User: The surface this antibody Fv covers is a patch of strands, with neighboring loops and helices, on a DUF6894 domain-containing protein from Rhizobiaceae.

The target sequence is: MPQRYFFHIRKHNHLQLDPEGVELPSHTAALEEAVEAARELLAVKVRNGEVVNGDQFEITDEKGQIIHVLPFRSVLRLKD

The starting heavy and light chains are: VH: QVQLQQSGPELEKPGASVKISCKASGYTDTNYYMNWVKQSHGKSLEWIGLIDSETGRTSYNQKFRGKATLTVDKSSSTAYMDLLSLTSEDSAVYFCARSDIGETSFAYWGSGTPVTVSS VL: DIELTQSPAIMSASPGEKVTMTCSASSSVSYVHWYQQKSGTSPKRWIYDTSNLDSGVPGRFSGSGSGNSYSLTISSVEAEDDATYYCQQTLEFPYTFGSGTKVEIK

This is the structural model for those sequences.
Amino acid sequence: MPQRYFFHIRKHNHLQLDPEGVELPSHTAALEEAVEAARELLAVKVRNGEVVNGDQFEITDEKGQIIHVLPFRSVLRLKD
Amino acid sequence: QVQLQQSGPELEKPGASVKISCKASGYTDTNYYMNWVKQSHGKSLEWIGLIDSETGRTSYNQKFRGKATLTVDKSSSTAYMDLLSLTSEDSAVYFCARSDIGETSFAYWGSGTPVTVSS
Amino acid sequence: DIELTQSPAIMSASPGEKVTMTCSASSSVSYVHWYQQKSGTSPKRWIYDTSNLDSGVPGRFSGSGSGNSYSLTISSVEAEDDATYYCQQTLEFPYTFGSGTKVEIK
Repeated sequence: MPQRYFFHIRKHNHLQLDPEGVELPSHTAALEEAVEAARELLAVKVRNGEVVNGDQFEITDEKGQIIHVLPFRSVLRLKD
Repeated sequence: QVQLQQSGPELEKPGASVKISCKASGYTDTNYYMNWVKQSHGKSLEWIGLIDSETGRTSYNQKFRGKATLTVDKSSSTAYMDLLSLTSEDSAVYFCARSDIGETSFAYWGSGTPVTVSS
Repeated sequence: DIELTQSPAIMSASPGEKVTMTCSASSSVSYVHWYQQKSGTSPKRWIYDTSNLDSGVPGRFSGSGSGNSYSLTISSVEAEDDATYYCQQTLEFPYTFGSGTKVEIK
């Protein structure tokens, strides 16, 4: 059942809204898309020497229900 | 630091509703999630849902859809949970718990609100 | 829903003993969190993101694991460690908790 998902970026004291959203077939597809997008955004931050901080996706459906909370750092595989 | 003070114990009849409050004190950013947790019989912990303190957007555990409603009042730094159509199965201790942006663990927990539904 | 199974449900230990409890997930998770709850009190965050001790948590506690299997270890238990410990996953909604491991200190 396709529907429109919005990939808002929650930063420290700032919400960057996704005004258009993306039509995707399921909640699972939306999460997979968010993971890939988070990896791409972190790659840019790493390339630019920027701090990988506490940014996250707050993914909502068309009704404004939160479907996922995905911290960007949660898509990294880091071990001491 | 951040402290979460919950409203006091509730004794209610079946079919009633109750509104539980969770007031944050100390320095508090407006950018966090307030989670709500049910603890039955002093053991089981069940996540009810969360509310974004900035936007008021919510997510509910499907088990609690229609039972629980979450709201926030940003001006008073207070989150609320309404429990509707109470039954004896709703008798439990209810906690609010805060998770900050970028973290999903519950860093701060409220004192808990016991709710008892008598027959 | 991701189910978390904690083992053992109850354990007894004498001061100075090493104890280990486990948290097993029904599907792979990236990390778990641990909470300590003493009788009549609220849970407290104890260990987050699998292995990070919260502020004020004694160094005798440690957390480890990956995928489906996580553990909390107390290297040398003390009387104040008498509590129930819960694991939690927050990979996906609904967030879920394990049923707890009650540690009783003799």

Expert: Every structure and binding verdict here comes from computation rather than experiment. Numbering runs sequentially along each chain. Each mutant is built on and compared with the reference, the best design so far.

User: Heavy S59, in CDR-H2, lies against target I66 and hydrogen-bonds to its backbone. With heavy S59E, is predicted binding stronger or weaker?

Expert: Weaker. Glutamate still touches I66 but loses the hydrogen bond, which probably needs serine's short hydroxyl. A new salt bridge from heavy E54 to target R10 doesn't compensate.

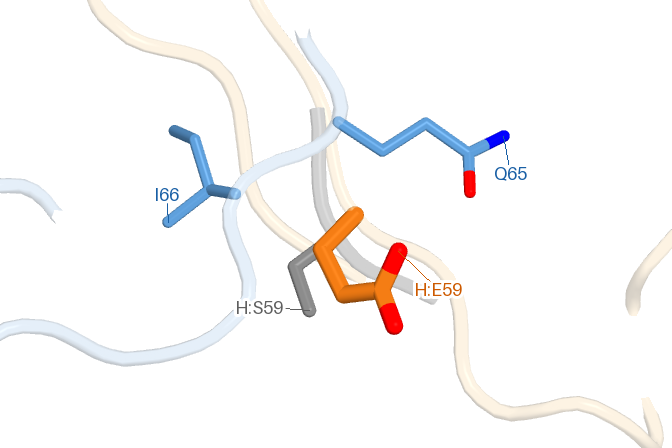
Heavy S59E by target Q65 and I66, with the old side chain gray, the new one orange and target residues blue. Each close-up shows one of several predicted models, with close polar atoms joined by dashes; the text follows the consensus of the predictions, so the two can differ.

User: Heavy N31, in CDR-H1, skims target R10 through H14. Tell me if heavy N31E compromises modelled binding.

Expert: No, it is intact. Glutamate forms a salt bridge with R10 and touches N13, without a net gain.

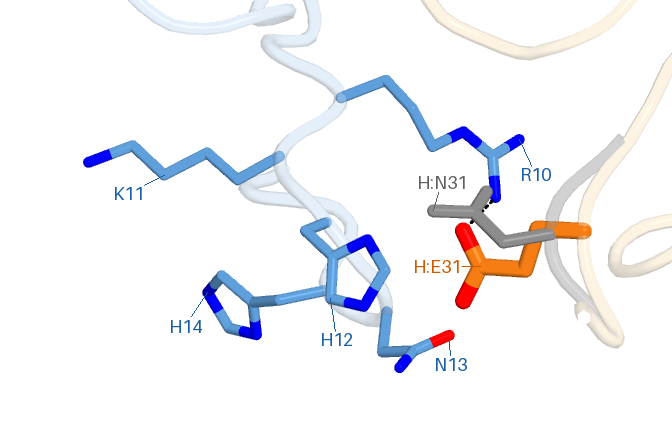
Heavy N31E beside target R10 through H14.

User: Heavy E54, in CDR-H2, grazes target R10. Does heavy E54D give better predicted affinity than the reference?

Expert: Yes, and this mutant becomes the reference. Aspartate settles against R10 in a salt bridge; the shorter side chain likely positions the charge better.

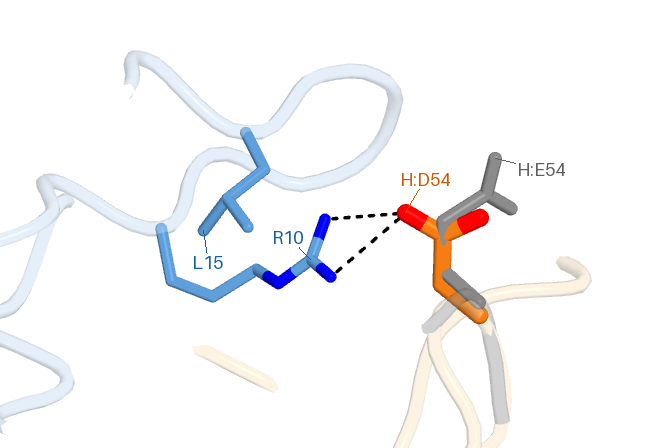
Heavy E54D near target R10 and L15.

User: Heavy N31 now touches target H12 and bonds to its backbone, heavy D100 has no stable contact, and light Y31 meets target S74. Would heavy N31D and D100E with light Y31E strengthen or weaken predicted binding?

Expert: Neither; it is comparable. Heavy D31 trades the backbone bond for a salt bridge to R10, while neither glutamate holds the target. Gains and losses may cancel.

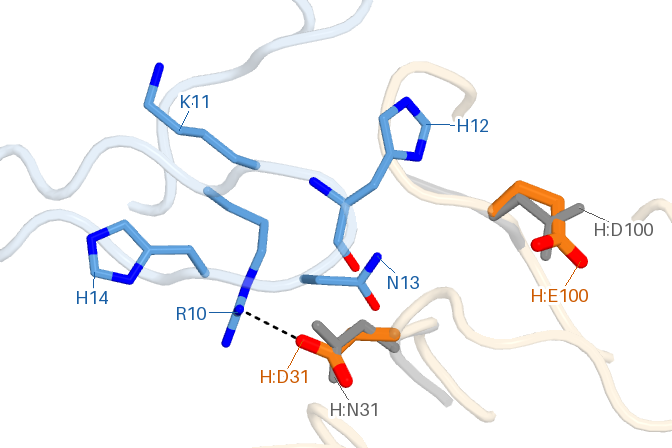
Heavy N31D and D100E with target R10 through H14.

User: Heavy D52 pairs with target R10 but sits near target E58. Light S30 has no steady partner, and light L91 brushes target L31. Do heavy D52A plus light S30L and L91Y compromise modelled binding?

Expert: They strengthen it, and all carry forward. Light L30 reaches target V75, and light Y91 covers target L31 and V35. Alanine gives up the salt bridge but removes a negative charge beside E58. Hydrophobic burial and reduced repulsion could both help, though their shares are unknown.

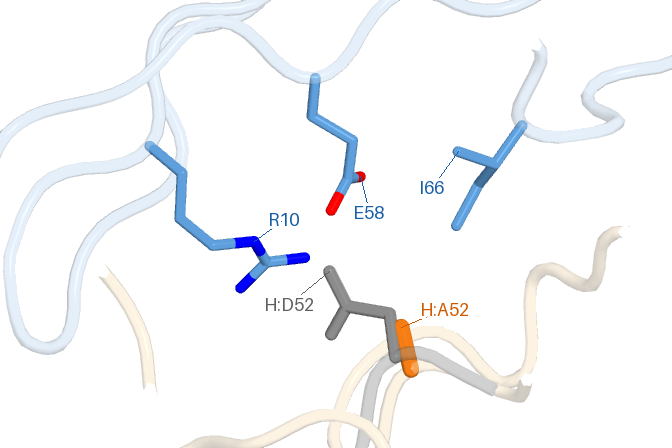
Heavy D52A among target R10, E58 and I66.

User: Heavy T58 makes a backbone-to-backbone hydrogen bond with target I66. Does heavy T58M improve predicted affinity?

Expert: No, it is about equal. The bond persists, presumably because it needs no particular side chain.

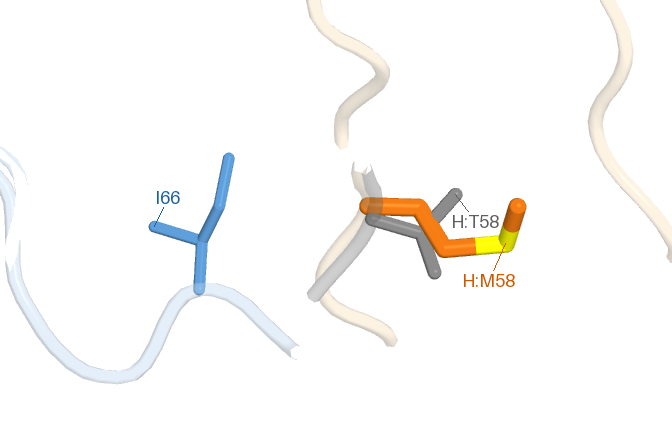
Heavy T58M beside target I66.

User: Heavy D54 pairs with target R10, heavy I101 touches R10 and Q56, and light F93 covers target I66, I67 and H68. With heavy D54E and I101P plus light F93Y, is predicted binding stronger or weaker?

Expert: Much weaker. The salt bridge and aromatic contacts survive, but proline loses Q56. It may also distort CDR-H3, since the contacts alone hardly explain so large a drop.

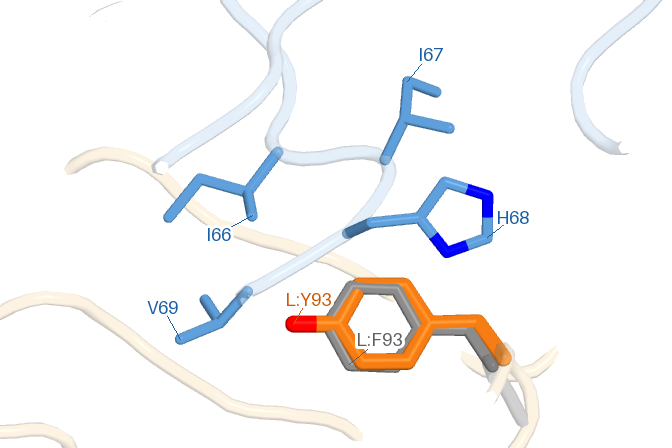
Light F93Y against target I66 through V69.

User: Heavy N31 now only grazes target R10 and N13. Tell me if heavy N31D alone compromises modelled binding.

Expert: No, it is about unchanged. Aspartate pairs with R10, and its backbone bonds to N13. As with glutamate, the cost of shedding water may offset the attraction.

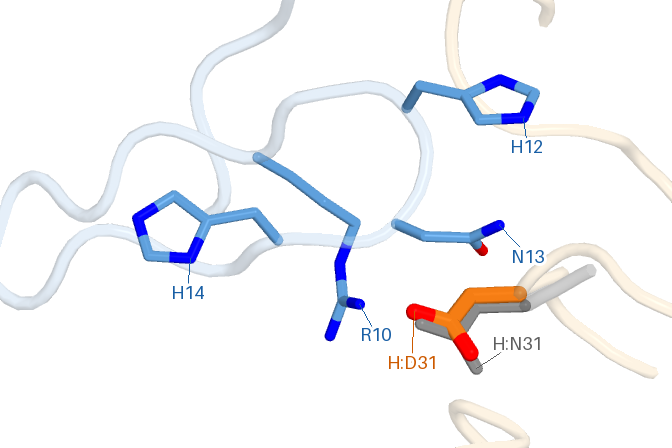
Heavy N31D near target R10, H12, N13 and H14.

User: Light L30 rests on target V75, light F93 on I66 through H68, and heavy D54 pairs with R10. Do heavy D54E plus light L30T and F93I improve predicted affinity?

Expert: No, it is poorer. The salt bridge remains, but threonine leaves V75 and isoleucine only skims I66 through H68. Thinner hydrophobic contact and the longer acid are both plausible causes.

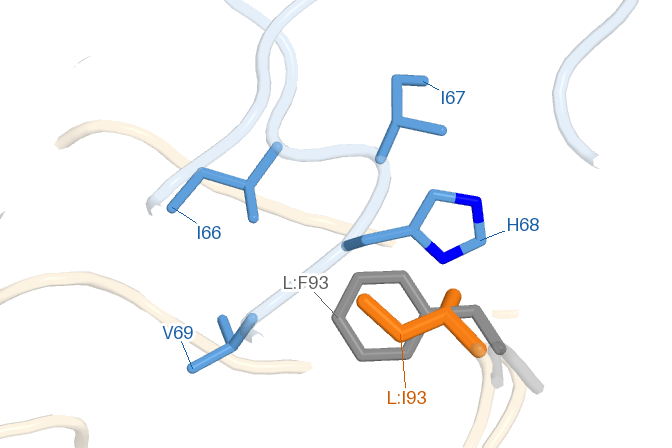
Light F93I beside target I66 through V69.

User: Heavy T30 grazes target H12 and N13, and heavy E103 grazes Q56 and P71. Heavy G102's backbone bonds to Q56, while heavy D54 pairs with R10. Would heavy T30I, D54N, G102T and E103Y strengthen or weaken predicted binding?

Expert: Weaken it greatly. Heavy T102 and Y103 touch target R73, but the Q56 bond goes, as does heavy R57's bond to target H8. Heavy I30 finds no partner, and N54 offers R10 only a neutral hydrogen bond. Losing both the charge and glycine's flexibility may be costly.

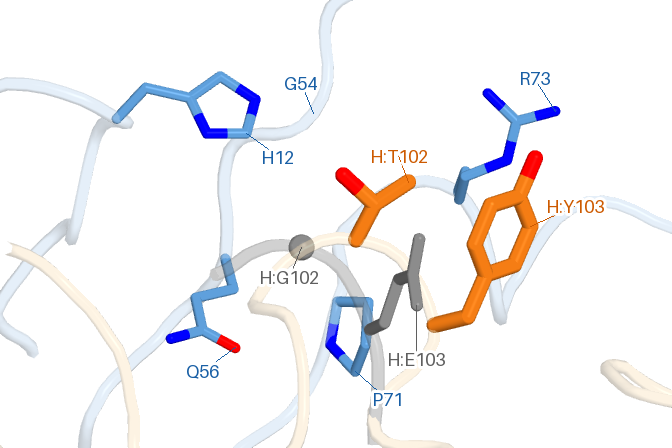
Heavy G102T and E103Y with target H12, G54, Q56, P71 and R73.

User: Heavy N31 skims target R10 and N13, heavy T58 bonds to I66, heavy I101 touches R10 and Q56, and light E92 brushes target L31. Do heavy N31P, T58M and I101W with light E92N compromise modelled binding?

Expert: They strengthen it, giving a new reference. Tryptophan spreads across target R10 through H12 and N53 through D55, hydrogen-bonding to D55 and the backbones of R10 and G54. Heavy G102 gains a backbone bond to G54, though heavy Y33 loses its Q56 bond.

Heavy P31 touches N13, heavy M58 keeps the I66 bond, and light N92 meets target L31 and bonds to H68. The broad indole ring is a likely contributor, but it isn't tested alone.

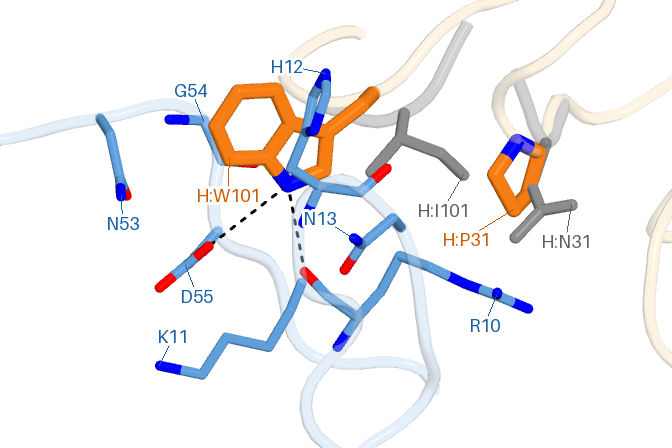
Heavy I101W and N31P with target R10 through N13 and N53 through D55.

User: Heavy T30 grazes target H12, light Y31 meets S74, and light F93 covers I66 through H68. Do heavy T30I plus light Y31T and F93I improve predicted affinity?

Expert: No, it is about equal. Heavy I30 gains H12, light T31 leaves S74, and light I93 keeps only I67. Light N92's H68 bond also goes, so these light-chain contacts seem negotiable.

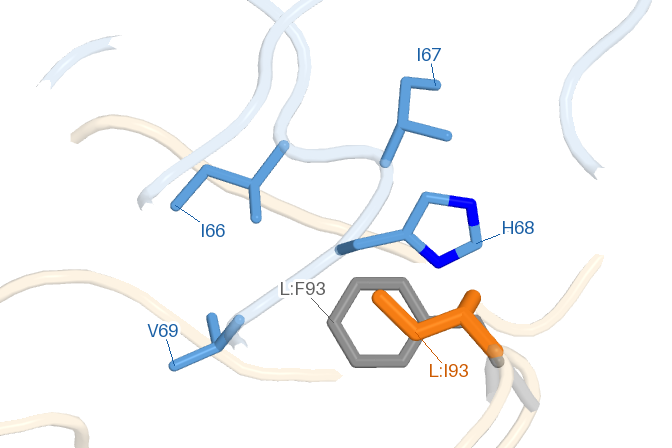
Light F93I near target I66 through V69.

User: Heavy D54 pairs with target R10; light Y31 meets S74, light F93 covers I66 through H68, and light Y95 skims V69. With heavy D54W plus light Y31T, F93N and Y95F, is predicted binding stronger or weaker?

Expert: Much weaker. Every replacement makes faint contact at most, and the bonds from heavy W101 to target D55 and light N92 to H68 disappear. Likely liabilities are the missing salt bridge and a polar asparagine facing target isoleucines.

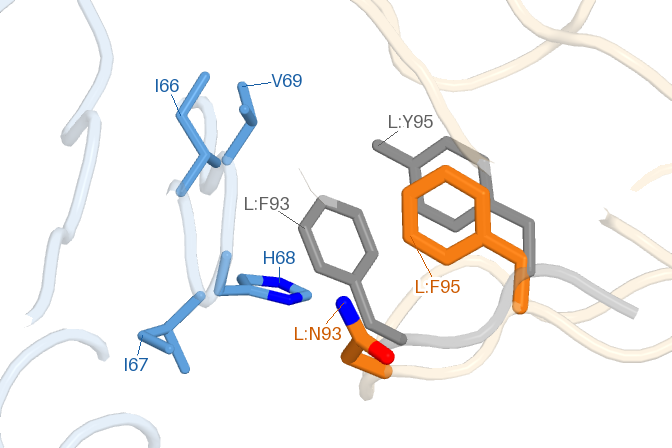
Light F93N and Y95F by target I66 through V69.

User: Heavy L50 grazes target I66, heavy E103 grazes Q56 and P71, and heavy W101 spans R10 through H12 and N53 through D55. Do heavy L50F, W101Y and E103S compromise modelled binding?

Expert: Yes. Phenylalanine gains I66 and V69, and serine only skims P71. Tyrosine bonds to R10 and touches Q56 but abandons the loops, suggesting that its smaller ring cannot replace tryptophan.

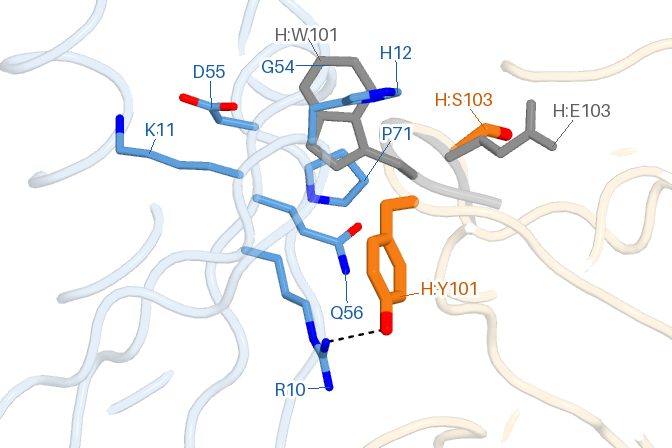
Heavy W101Y and E103S with target R10 through H12, G54 through Q56, and P71.

User: Heavy Y33 bonds to target E58 and touches V69. Heavy D54 pairs with R10, heavy S59 bonds to I66, and light L30 meets V75. Do heavy Y33I, D54I and S59G with light L30A improve predicted affinity?

Expert: No, it is far poorer. The isoleucines touch V69 and R10 but cannot make polar bonds, glycine lacks the hydroxyl, and alanine falls short of V75. The losses probably add up.

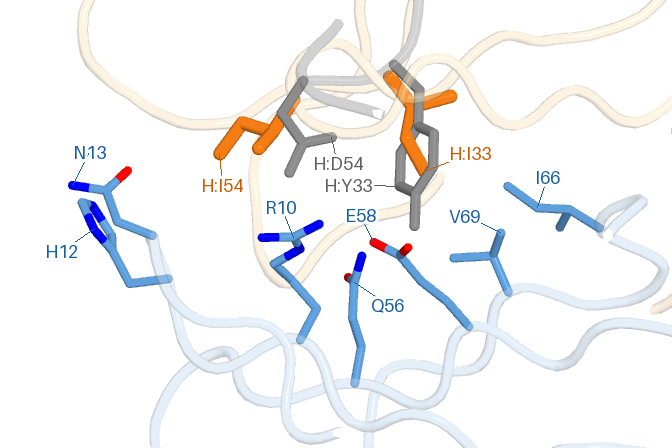
Heavy Y33I and D54I amid target R10, Q56, E58 and V69.

User: Heavy A52 skims target R10 and I66, heavy M58 bonds to I66, heavy W101 spans the target loops, and light F93 covers I66 through H68. Would heavy A52S, M58T and W101I with light F93I strengthen or weaken predicted binding?

Expert: Weaken it. Serine bonds to R10 and threonine to target Q65, but heavy I101 reaches only R10 and Q56, and light I93 only I67. Heavy G102 loses its G54 bond. Removing tryptophan is the likeliest cause, since threonine at heavy 58 and isoleucine at light 93 are tolerated in other mutants.

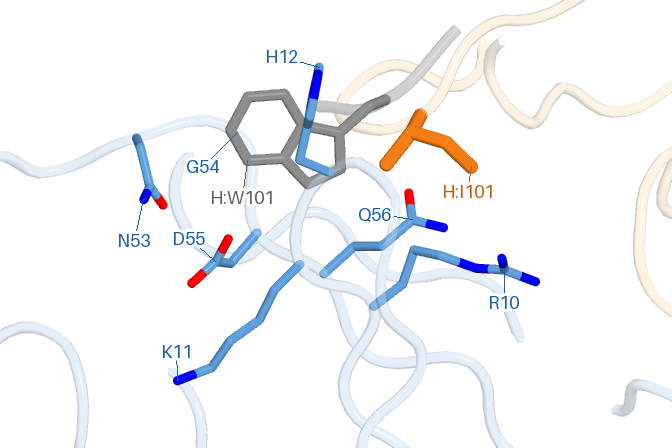
Heavy W101I with target R10 through H12 and N53 through Q56.

User: Heavy Y33 bonds to target E58, heavy R57 to H8, and heavy G102 to G54, Q56 and R73; light Y31 touches S74. Do heavy Y33I, R57Y and G102A with light Y31I compromise modelled binding?

Expert: Yes, severely. The model finds no reliable placement on the target, so contacts can't explain the result. Disturbing several hydrogen-bonding positions together may be responsible.

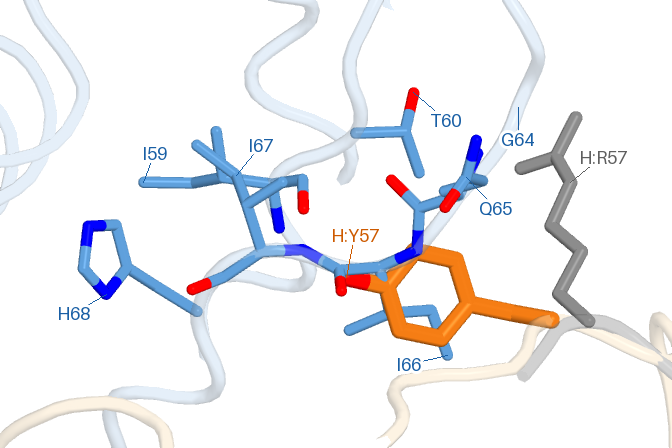
Heavy R57Y, overlaid on the earlier design's pose, near target I59, T60 and G64 through H68.

User: Heavy S59 bonds to target I66; light L30 meets V75, light Y31 meets S74, and light Y95 skims V69. Do heavy S59L plus light L30I, Y31H and Y95D improve predicted affinity?

Expert: No, it is far poorer. Histidine bonds to S74's backbone, but leucine loses the I66 bond, isoleucine only brushes V75, and aspartate finds no partner. The bonds to target D55 and H68 also vanish. A charge near hydrophobic V69 may add to the damage.

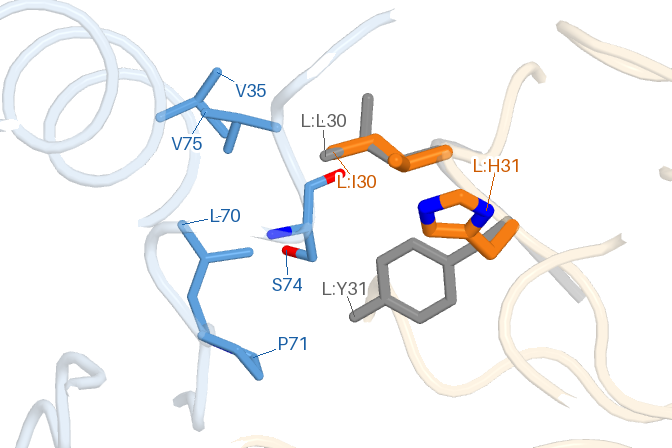
Light L30I and Y31H near target V35, L70, P71, S74 and V75.

User: Which design comes out best?

Expert: The reference carrying heavy N31P, D52A, E54D, T58M and I101W with light S30L, L91Y and E92N. Its modelled interface is confident, and its predicted binding is far better than the starting design's.

Its chains are: VH: QVQLQQSGPELEKPGASVKISCKASGYTDTPYYMNWVKQSHGKSLEWIGLIASDTGRMSYNQKFRGKATLTVDKSSSTAYMDLLSLTSEDSAVYFCARSDWGETSFAYWGSGTPVTVSS VL: DIELTQSPAIMSASPGEKVTMTCSASSSVLYVHWYQQKSGTSPKRWIYDTSNLDSGVPGRFSGSGSGNSYSLTISSVEAEDDATYYCQQTYNFPYTFGSGTKVEIK

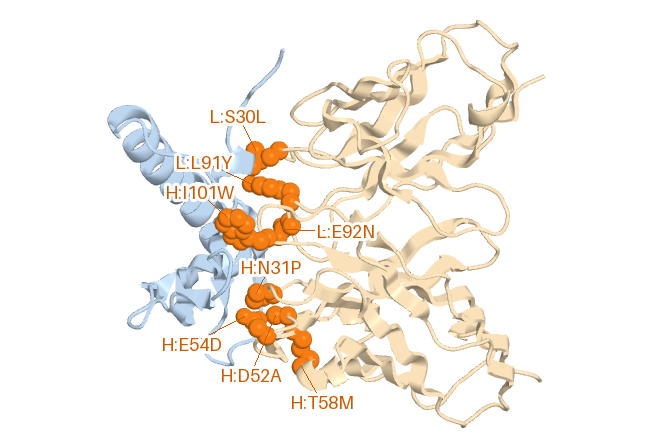
The final complex, with the target pale blue, the binder pale orange and side chains that differ from the start as orange spheres.

User: What does this target want from a binder?

Expert: The predictions favor aspartate at heavy 54 against target R10, tryptophan at heavy 101 across the neighboring loops, and serine at heavy 59 for I66's backbone. They also support keeping heavy Y33 for target E58, heavy R57 for H8 and heavy G102 for its backbone bonds, though these are only changed in combinations.

On the light chain, they favor leucine at 30 and tyrosine at 91 against the target's hydrophobic helix residues L31, V35 and V75, with a nonpolar side chain at 93 facing I67. Heavy 31 and 58 appear tolerant, and an extra acid at heavy 31 brings no predicted gain. The things to avoid are replacing heavy D54, shrinking heavy W101, trading away hydrogen-bonding side chains at heavy 33 and 59 and, more tentatively, placing an acid beside target E58.